Scientist: The target is peptidyl-prolyl cis-trans isomerase C: MARASARHILVKTREEAEKLKQRLEKGEDFAVLAKKYSLCPSKKQGGDLGEFGPGQMVKAFDDVVFKKALLTIHGPVKTRFGFHLIQTLYRS
The starting nanobody, numbered sequentially along its chain, is: QVQLVESGGGLVQAGGSLRLSCAASGRTSRIPAVGWFRQAPGKEREFVAAIDMGLGSTYYADSVKGRFTISRDNAKNTVYLQMNSLKPEDTAVYYCAAEIYFREYLDRPSNYNYWGQGTQVTVSS

Structure prediction before any mutation:
């Protein structure tokens, strides 16, 4: 069935997420910013979350990964963990 | 994948202490939260405690608050549950579990994706 691969940066506030989004859109490296600023342990892998199927991630995250454009930086997306910037790398 | 192994259970007298360990292996960088649950015979699995692996924020069931402390050691990929002032009603199989999909409620067993095999804690009166 469908699979997707994504990476993310998780921060505490919407303001932090918006500032990082602007830096990403200006061409700063996603993995470098994830390693420096992300609160998620995936920061050690540049924010990589690996592969997953539809409906596995929380809905707000799932909607981005399975419905929105690949490779574009999406967010901020709020979860109980904070605010995510999400980039879907591929979708099958 | 993620594998979780609990240890540290055993028999202890009421008022005593135990420290449980949950060792994680595999793709541990995908784990935003770890929780402890317990199940007594004939009862449903119930929430005990959880920790946010990013900020380190902790959450406890009311029945254990002030007596149990959840903590983590990132270098060892291990989460601990320090259980003090144990009571006979704490007797159960204790499970650790990993949540990897950023689900809203950390006190719901159905939101956890990987489970350990469990370790028995028995508190005698």
């Amino acid at each position: 069935m469908a699979r997707a691969s994504a990476r993310h940066i998780l921060v505490k506030t919407r303001e932090e997420a918006e500032k990082l989004k602007q830096r990403l859109e200006k061409g700063e490296d996603f993995a470098v910013l994830a390693k420096k600023y992300s609160l998620c342990p995936s920061k050690k892998q540049g924010g990589d979350l690996g592969e997953f199927g539809p409906g596995q991630m929380v809905k707000a995250f799932d909607d981005v990964v399975f419905k929105k454009a690949l490779l574009t930086i999406h967010g901020p997306v709020k979860t109980r963990f904070g605010f995510h910037l999400i980039q879907t790398l591929y979708r099958s | 994948q993620v594998q979780l192994v609990e240890s540290g259970g055993g028999l202890v007298q009421a008022g005593g202490s135990l420290r449980l360990s949950c060792a994680a292996s595999g793709r541990t960088s995908r784990i935003p939260a770890v929780g402890w649950f317990r199940q007594a015979p004939g009862k449903e699995r119930e929430f005990v405690a959880a920790i946010d692996m990013g900020l380190g924020s902790t959450y406890y069931a009311d029945s254990v608050k002030g007596r149990f402390t959840i903590s983590r050691d990132n270098a060892k990929n291990t989460v601990y549950l320090q259980m003090n002032s144990l009571k006979p009603e704490d007797t159960a199989v204790y499970y650790c579990a990993a949540e990897i999909y950023f689900r809203e409620y950390l006190d719901r067993p159905s939101n956890y994706n990987y489970w350990g095999q469990g370790t028995q804690v028995t508190v005698s009166s």

Colleague: All structures and binding changes here are computed, and none has been confirmed by measurement.

Scientist: What does E99S do in the binder's CDR3, where the glutamate only grazes target F81?

Colleague: It is predicted to impair binding severely, leaving no reliable pose. So faint a contact doesn't explain that; the glutamate may help shape the loop.

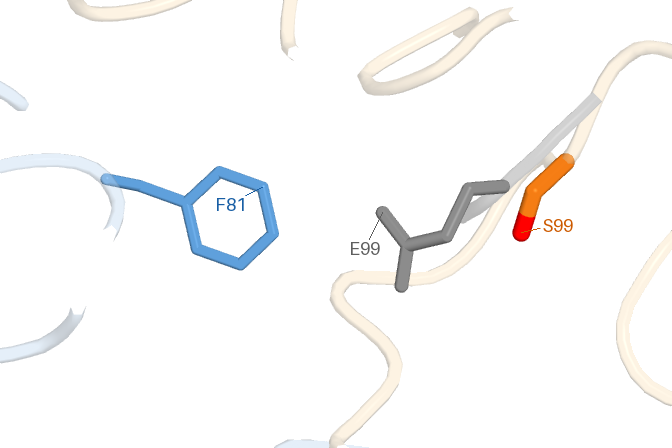
E99S beside target F81, with the old side chain in gray, the new in orange and target residues in blue. The close-ups each come from a single predicted structure, whose polar contacts are dashed; the text goes by what most predictions agree on, which may be fewer bonds.

Scientist: And L55H/E104L? L55 in CDR2 rests on target L39, while the backbone of E104 in CDR3 hydrogen-bonds to target R80.

Colleague: The calculation strongly disfavors the pair and finds no convincing placement. Histidine may suit the leucine contact poorly, or losing an acid near R80 may hurt, but the two effects can't be separated.

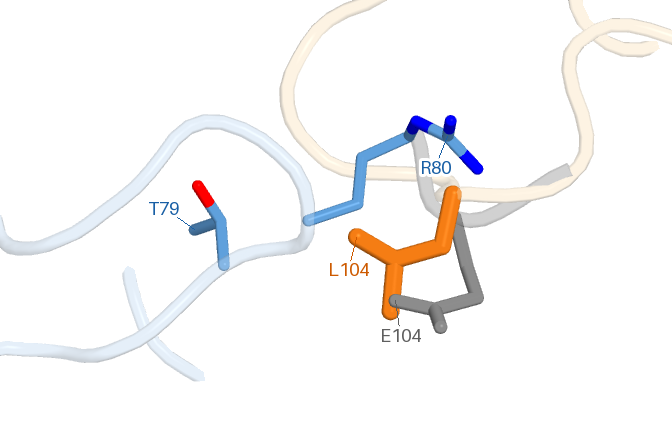
E104L near target T79 and R80, with the variant overlaid on the earlier pose.

Scientist: F102 in CDR3 sits among target H8, C40, L49, M57, F61, F81 and H84. What about F102M?

Colleague: It is expected to reduce affinity sharply, and no dependable complex emerges. Methionine is hydrophobic too, but probably can't fill this largely nonpolar pocket as a flat, rigid ring does.

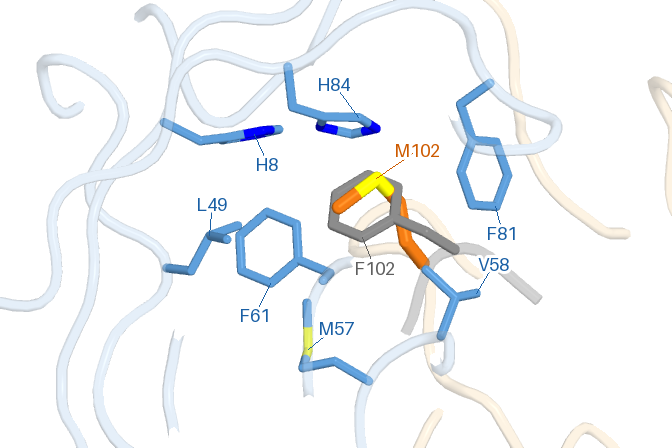
F102M among target H8, L49, M57, V58, F61, F81 and H84.

Scientist: How does R27F/I100A fare? R27 in CDR1 forms a salt bridge with target D48, and I100 in CDR3 brushes target M57.

Colleague: It underperforms badly in silico, with no trustworthy pose. Phenylalanine can't form that bridge, and alanine may give the loop less support; either could be responsible.

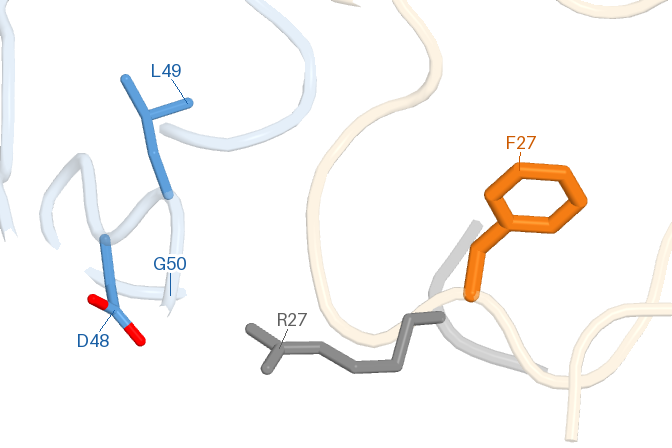
R27F near target D48, L49 and G50, overlaid on the earlier pose.

Scientist: Take D52G/L106I. D52 in CDR2 lies against target F81, and L106 in CDR3 against target R80.

Colleague: The modelled interface deteriorates so much that the binder's position is uncertain. Glycine removes a side chain and isoleucine branches closer to the backbone, so either might disturb the fit.

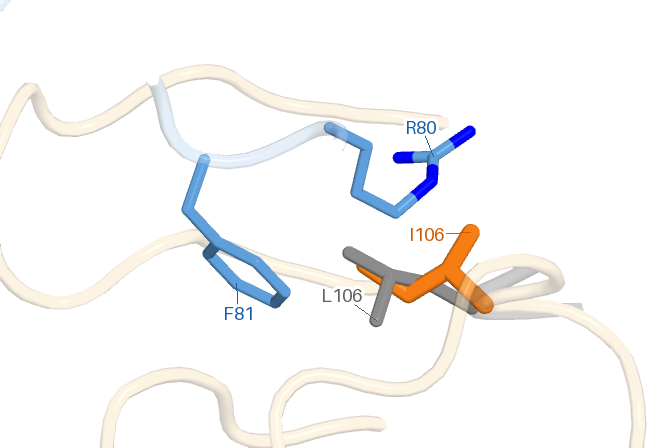
L106I beside target R80 and F81.

Scientist: What about A33W/G54K? A33 in CDR1 contacts target F81, while G54 in CDR2 just reaches target L39.

Colleague: Together they are predicted to impair binding greatly, without a credible pose. Both put large side chains where tiny ones sat, so crowding is plausible, though neither is isolated.

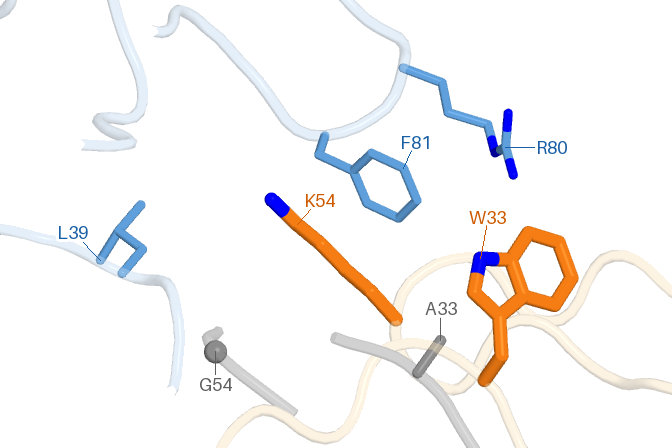
A33W/G54K with target L39, R80 and F81.

Scientist: And R27Y/E99Y, replacing the binder's salt bridge to target D48 and its light touch on target F81?

Colleague: This variant is heavily disfavored by the calculation and has no reliable placement. Serine at 99 was also costly, which suggests glutamate itself matters there, but R27Y may contribute.

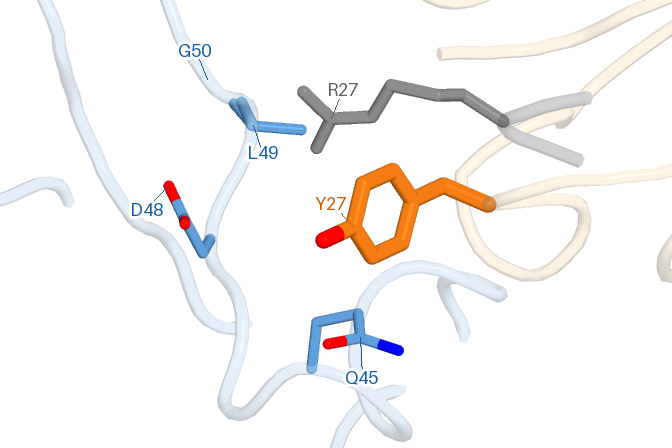
R27Y near target Q45, D48, L49 and G50.

Scientist: What happens with D52S alone, where the binder's aspartate meets target F81?

Colleague: It is expected to reduce affinity. Serine hardly reaches F81, and binder R27 loses its bridge to target D48, although binder Y59 gains packing on target R80. A shorter, uncharged side chain probably suits this spot less well.

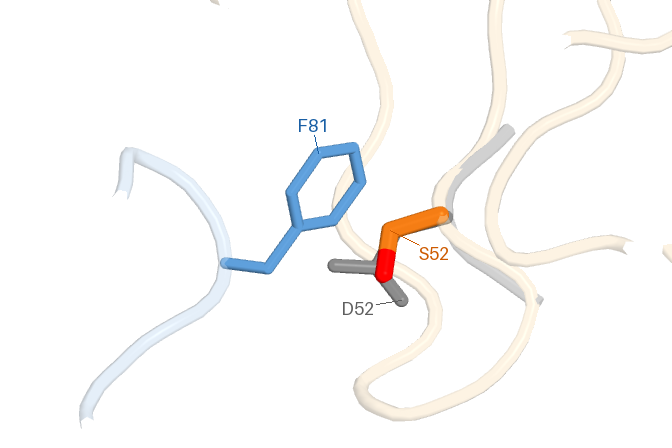
D52S beside target F81.

Scientist: R103 in CDR3 hydrogen-bonds to the backbone of target G55 and Q56. How about R103W?

Colleague: It falls far behind in silico, yielding no dependable complex. Arginine can offer several hydrogen bonds to backbone carbonyls, an arrangement the bulky indole probably can't reproduce.

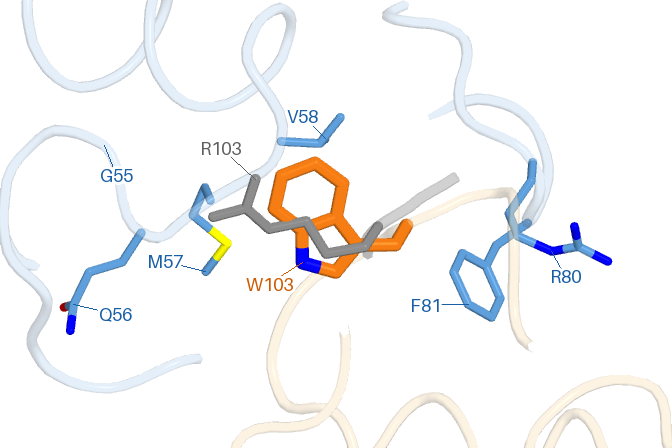
R103W overlaid on the earlier pose, with target G55, Q56, M57, V58, R80 and F81.

Scientist: Consider R30Y/L106Y. R30 in CDR1 packs against target L49 and hydrogen-bonds to its backbone; binder L106 leans on target R80.

Colleague: The pair is predicted to improve binding and becomes the current lead. Y30 hydrogen-bonds to target D48 and covers L49 and G50, while Y106 only skims R80. That arginine gains a salt bridge from binder D52 and a hydrogen bond from the backbone of binder R103. Binder R27 loses its bridge to D48, and binder F102 its contact with target F61. The new bonds may outweigh those losses, but neither replacement can be credited alone.

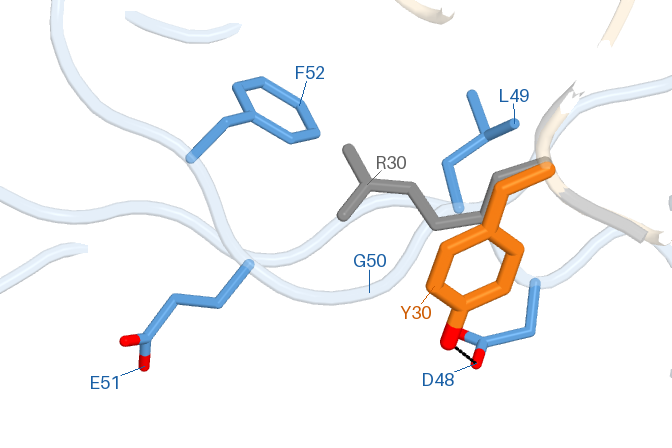
R30Y with target D48, L49, G50, E51 and F52.

Scientist: In that lead, binder D52 pairs with target R80 and touches F81. What does D52Q do?

Colleague: The modelled interface deteriorates. Glutamine keeps the F81 contact but trades the salt bridge for a hydrogen bond to R80's backbone, and binder E104 loses its own bond to R80. Binder E99 now engages R80 and F81, and F102 regains target F61, without making up the difference. As with serine, the result suggests aspartate's size and charge fit best.

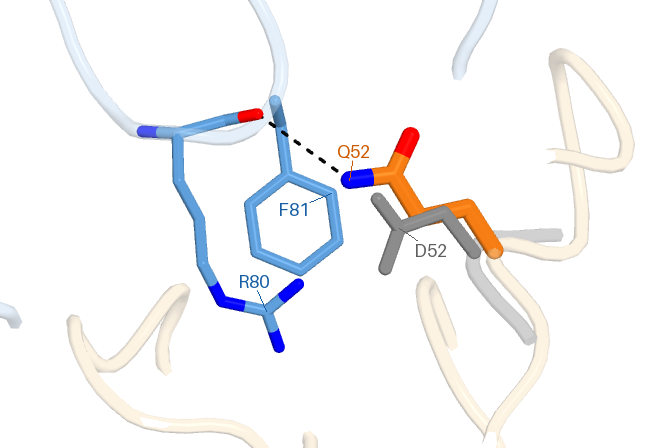
D52Q beside target R80 and F81.

Scientist: Y101 in CDR3 hydrogen-bonds to target Q56, packs against Q56 and M57, and pairs backbones with V58. What of Y101P?

Colleague: A large loss of affinity is expected, and no convincing pose remains. Proline lacks both the aromatic ring and a backbone NH, so it likely gives up packing and hydrogen bonding together.

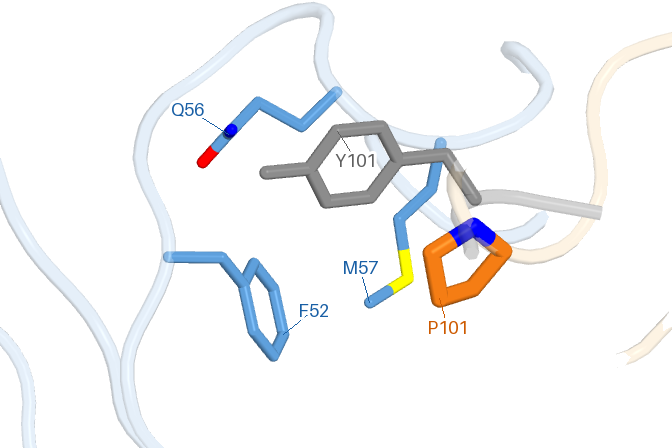
Y101P near target F52, Q56 and M57.

Scientist: And Y30D, where the binder's tyrosine bonds to target D48 and lies over L49 and G50?

Colleague: It underperforms the current lead in silico. Aspartate makes only marginal contact with D48 and none of the packing remains. It is probably too polar for L49, and may repel the neighboring acid.

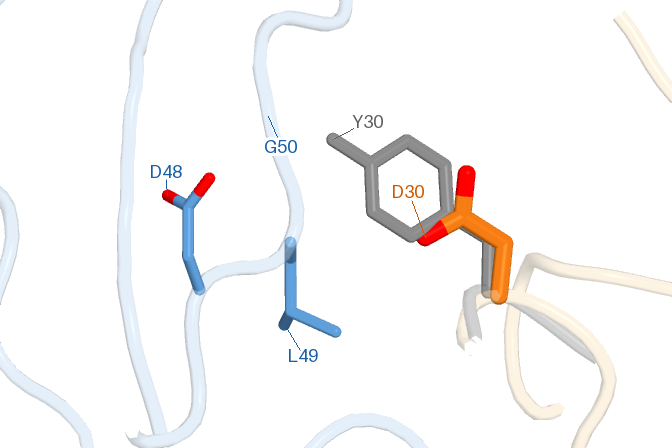
Y30D beside target D48, L49 and G50.

Scientist: What about Y101R, at the binder tyrosine that engages target Q56, M57 and V58?

Colleague: The calculation disfavors it strongly, with no trustworthy placement. Arginine retains a backbone NH, so taken with proline, this points to the tyrosine side chain itself being important.

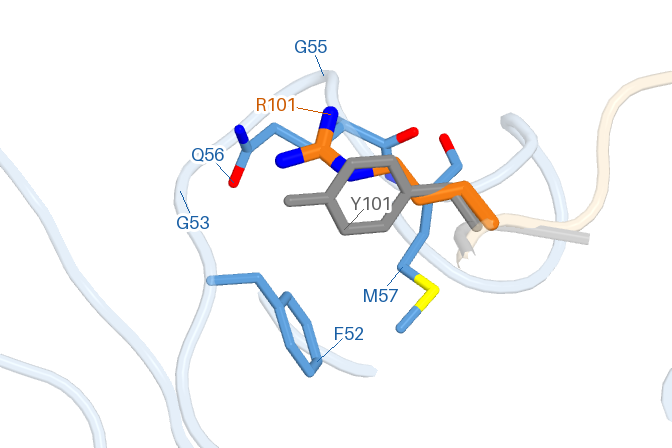
Y101R overlaid on the earlier pose, near target F52, G53, G55, Q56 and M57.

Scientist: I31 in CDR1 has only a glancing contact with target P41. How does I31Y fare?

Colleague: It is predicted to impair binding. Tyrosine gets no better hold on P41, while binder S29 loses its backbone bond to target S42 and binder Y30 its bond to D48. Y30 picks up packing on S42, and F102 on target F61, but the larger ring seems to shift CDR1 unhelpfully.

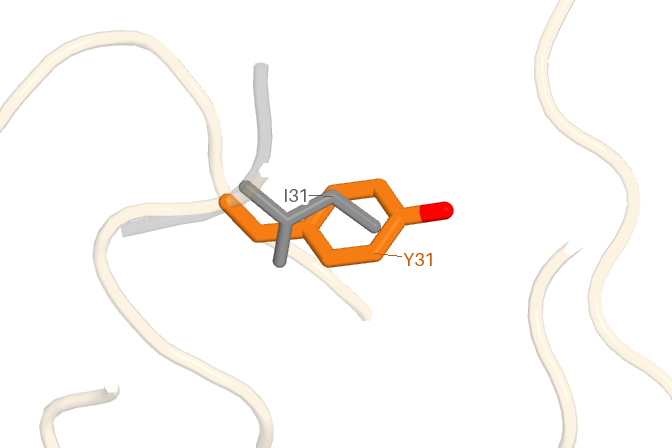
I31Y, with no target residue close enough to be drawn.

Scientist: And Y30I, again replacing the binder's contacts with target D48, L49 and G50?

Colleague: It is expected to enhance affinity, and becomes the current lead. Isoleucine keeps only the packing on L49. Arginine and tyrosine also made that contact and aspartate didn't, so a good nonpolar fit there may matter more than a hydrogen bond.

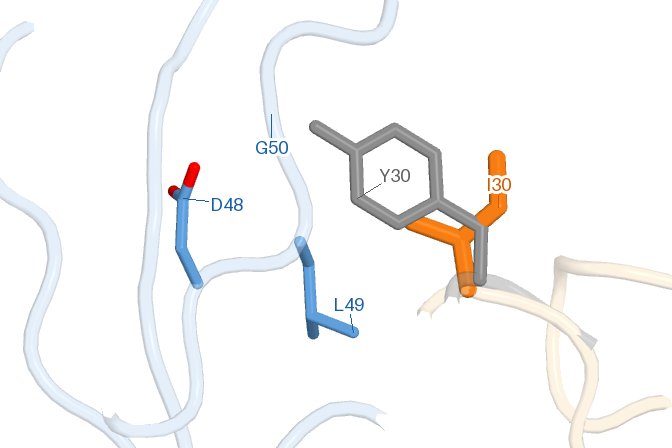
Y30I beside target D48, L49 and G50.

Scientist: What does G54L do, given that the binder's glycine scarcely meets target L39?

Colleague: The modelled interface deteriorates markedly. Leucine packs against target L10, L39, C40 and F81, and binder S29 gains a hydrogen bond to target Q45. However, R80 loses both its salt bridge with binder D52 and its hydrogen bond with binder Y59. The added bulk probably displaces CDR2, consistent with the earlier variant containing G54K.

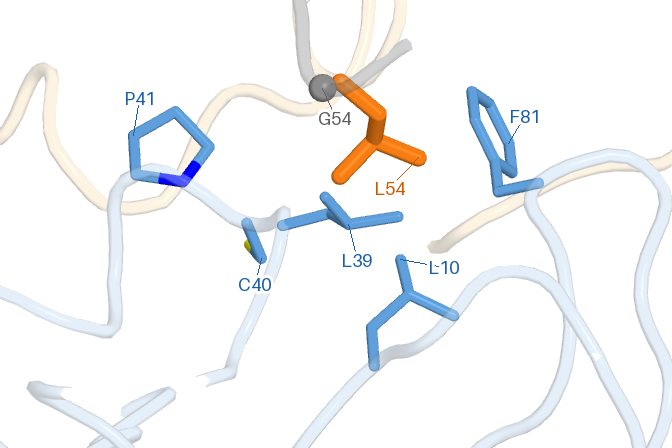
G54L among target L10, L39, C40, P41 and F81.

Scientist: Which design is best overall?

Colleague: The one carrying R30I/L106Y, which far outperforms the start in silico and has a confidently modelled interface: QVQLVESGGGLVQAGGSLRLSCAASGRTSIIPAVGWFRQAPGKEREFVAAIDMGLGSTYYADSVKGRFTISRDNAKNTVYLQMNSLKPEDTAVYYCAAEIYFREYYDRPSNYNYWGQGTQVTVSS

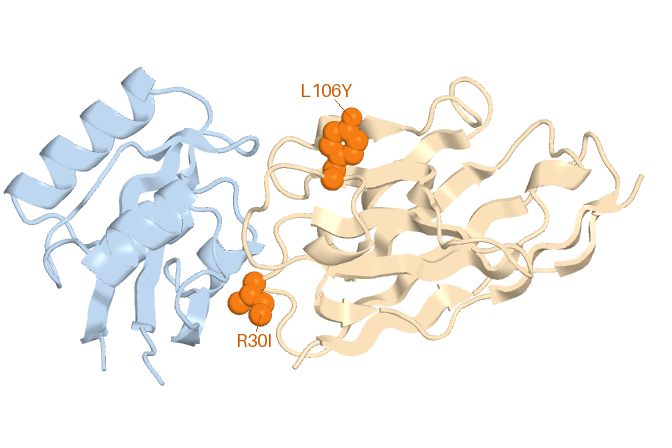
The final complex, with the target in pale blue, the binder in pale orange and side chains that differ from the start as orange spheres.

Scientist: So what does this target want from a binder?

Colleague: The predictions favor a CDR3 with phenylalanine at 102 in the pocket lined by target H8, C40, L49, M57, F81 and H84, tyrosine at 101 along Q56 to V58, and arginine at 103 against the G55 and Q56 backbone. Around target R80 and F81, they favor aspartate at binder 52 and keeping the hydrogen bond from Y59. Binder Y106 packs on R80 in the final model, though its own contribution was never isolated. At binder 30, a hydrophobic side chain against target L49 does best.

They argue against an acid at binder 30, tyrosine at 31, bulk at 54, and replacing E99 despite its faint contact. Extra packing doesn't appear to pay when it costs the polar bonds to target R80.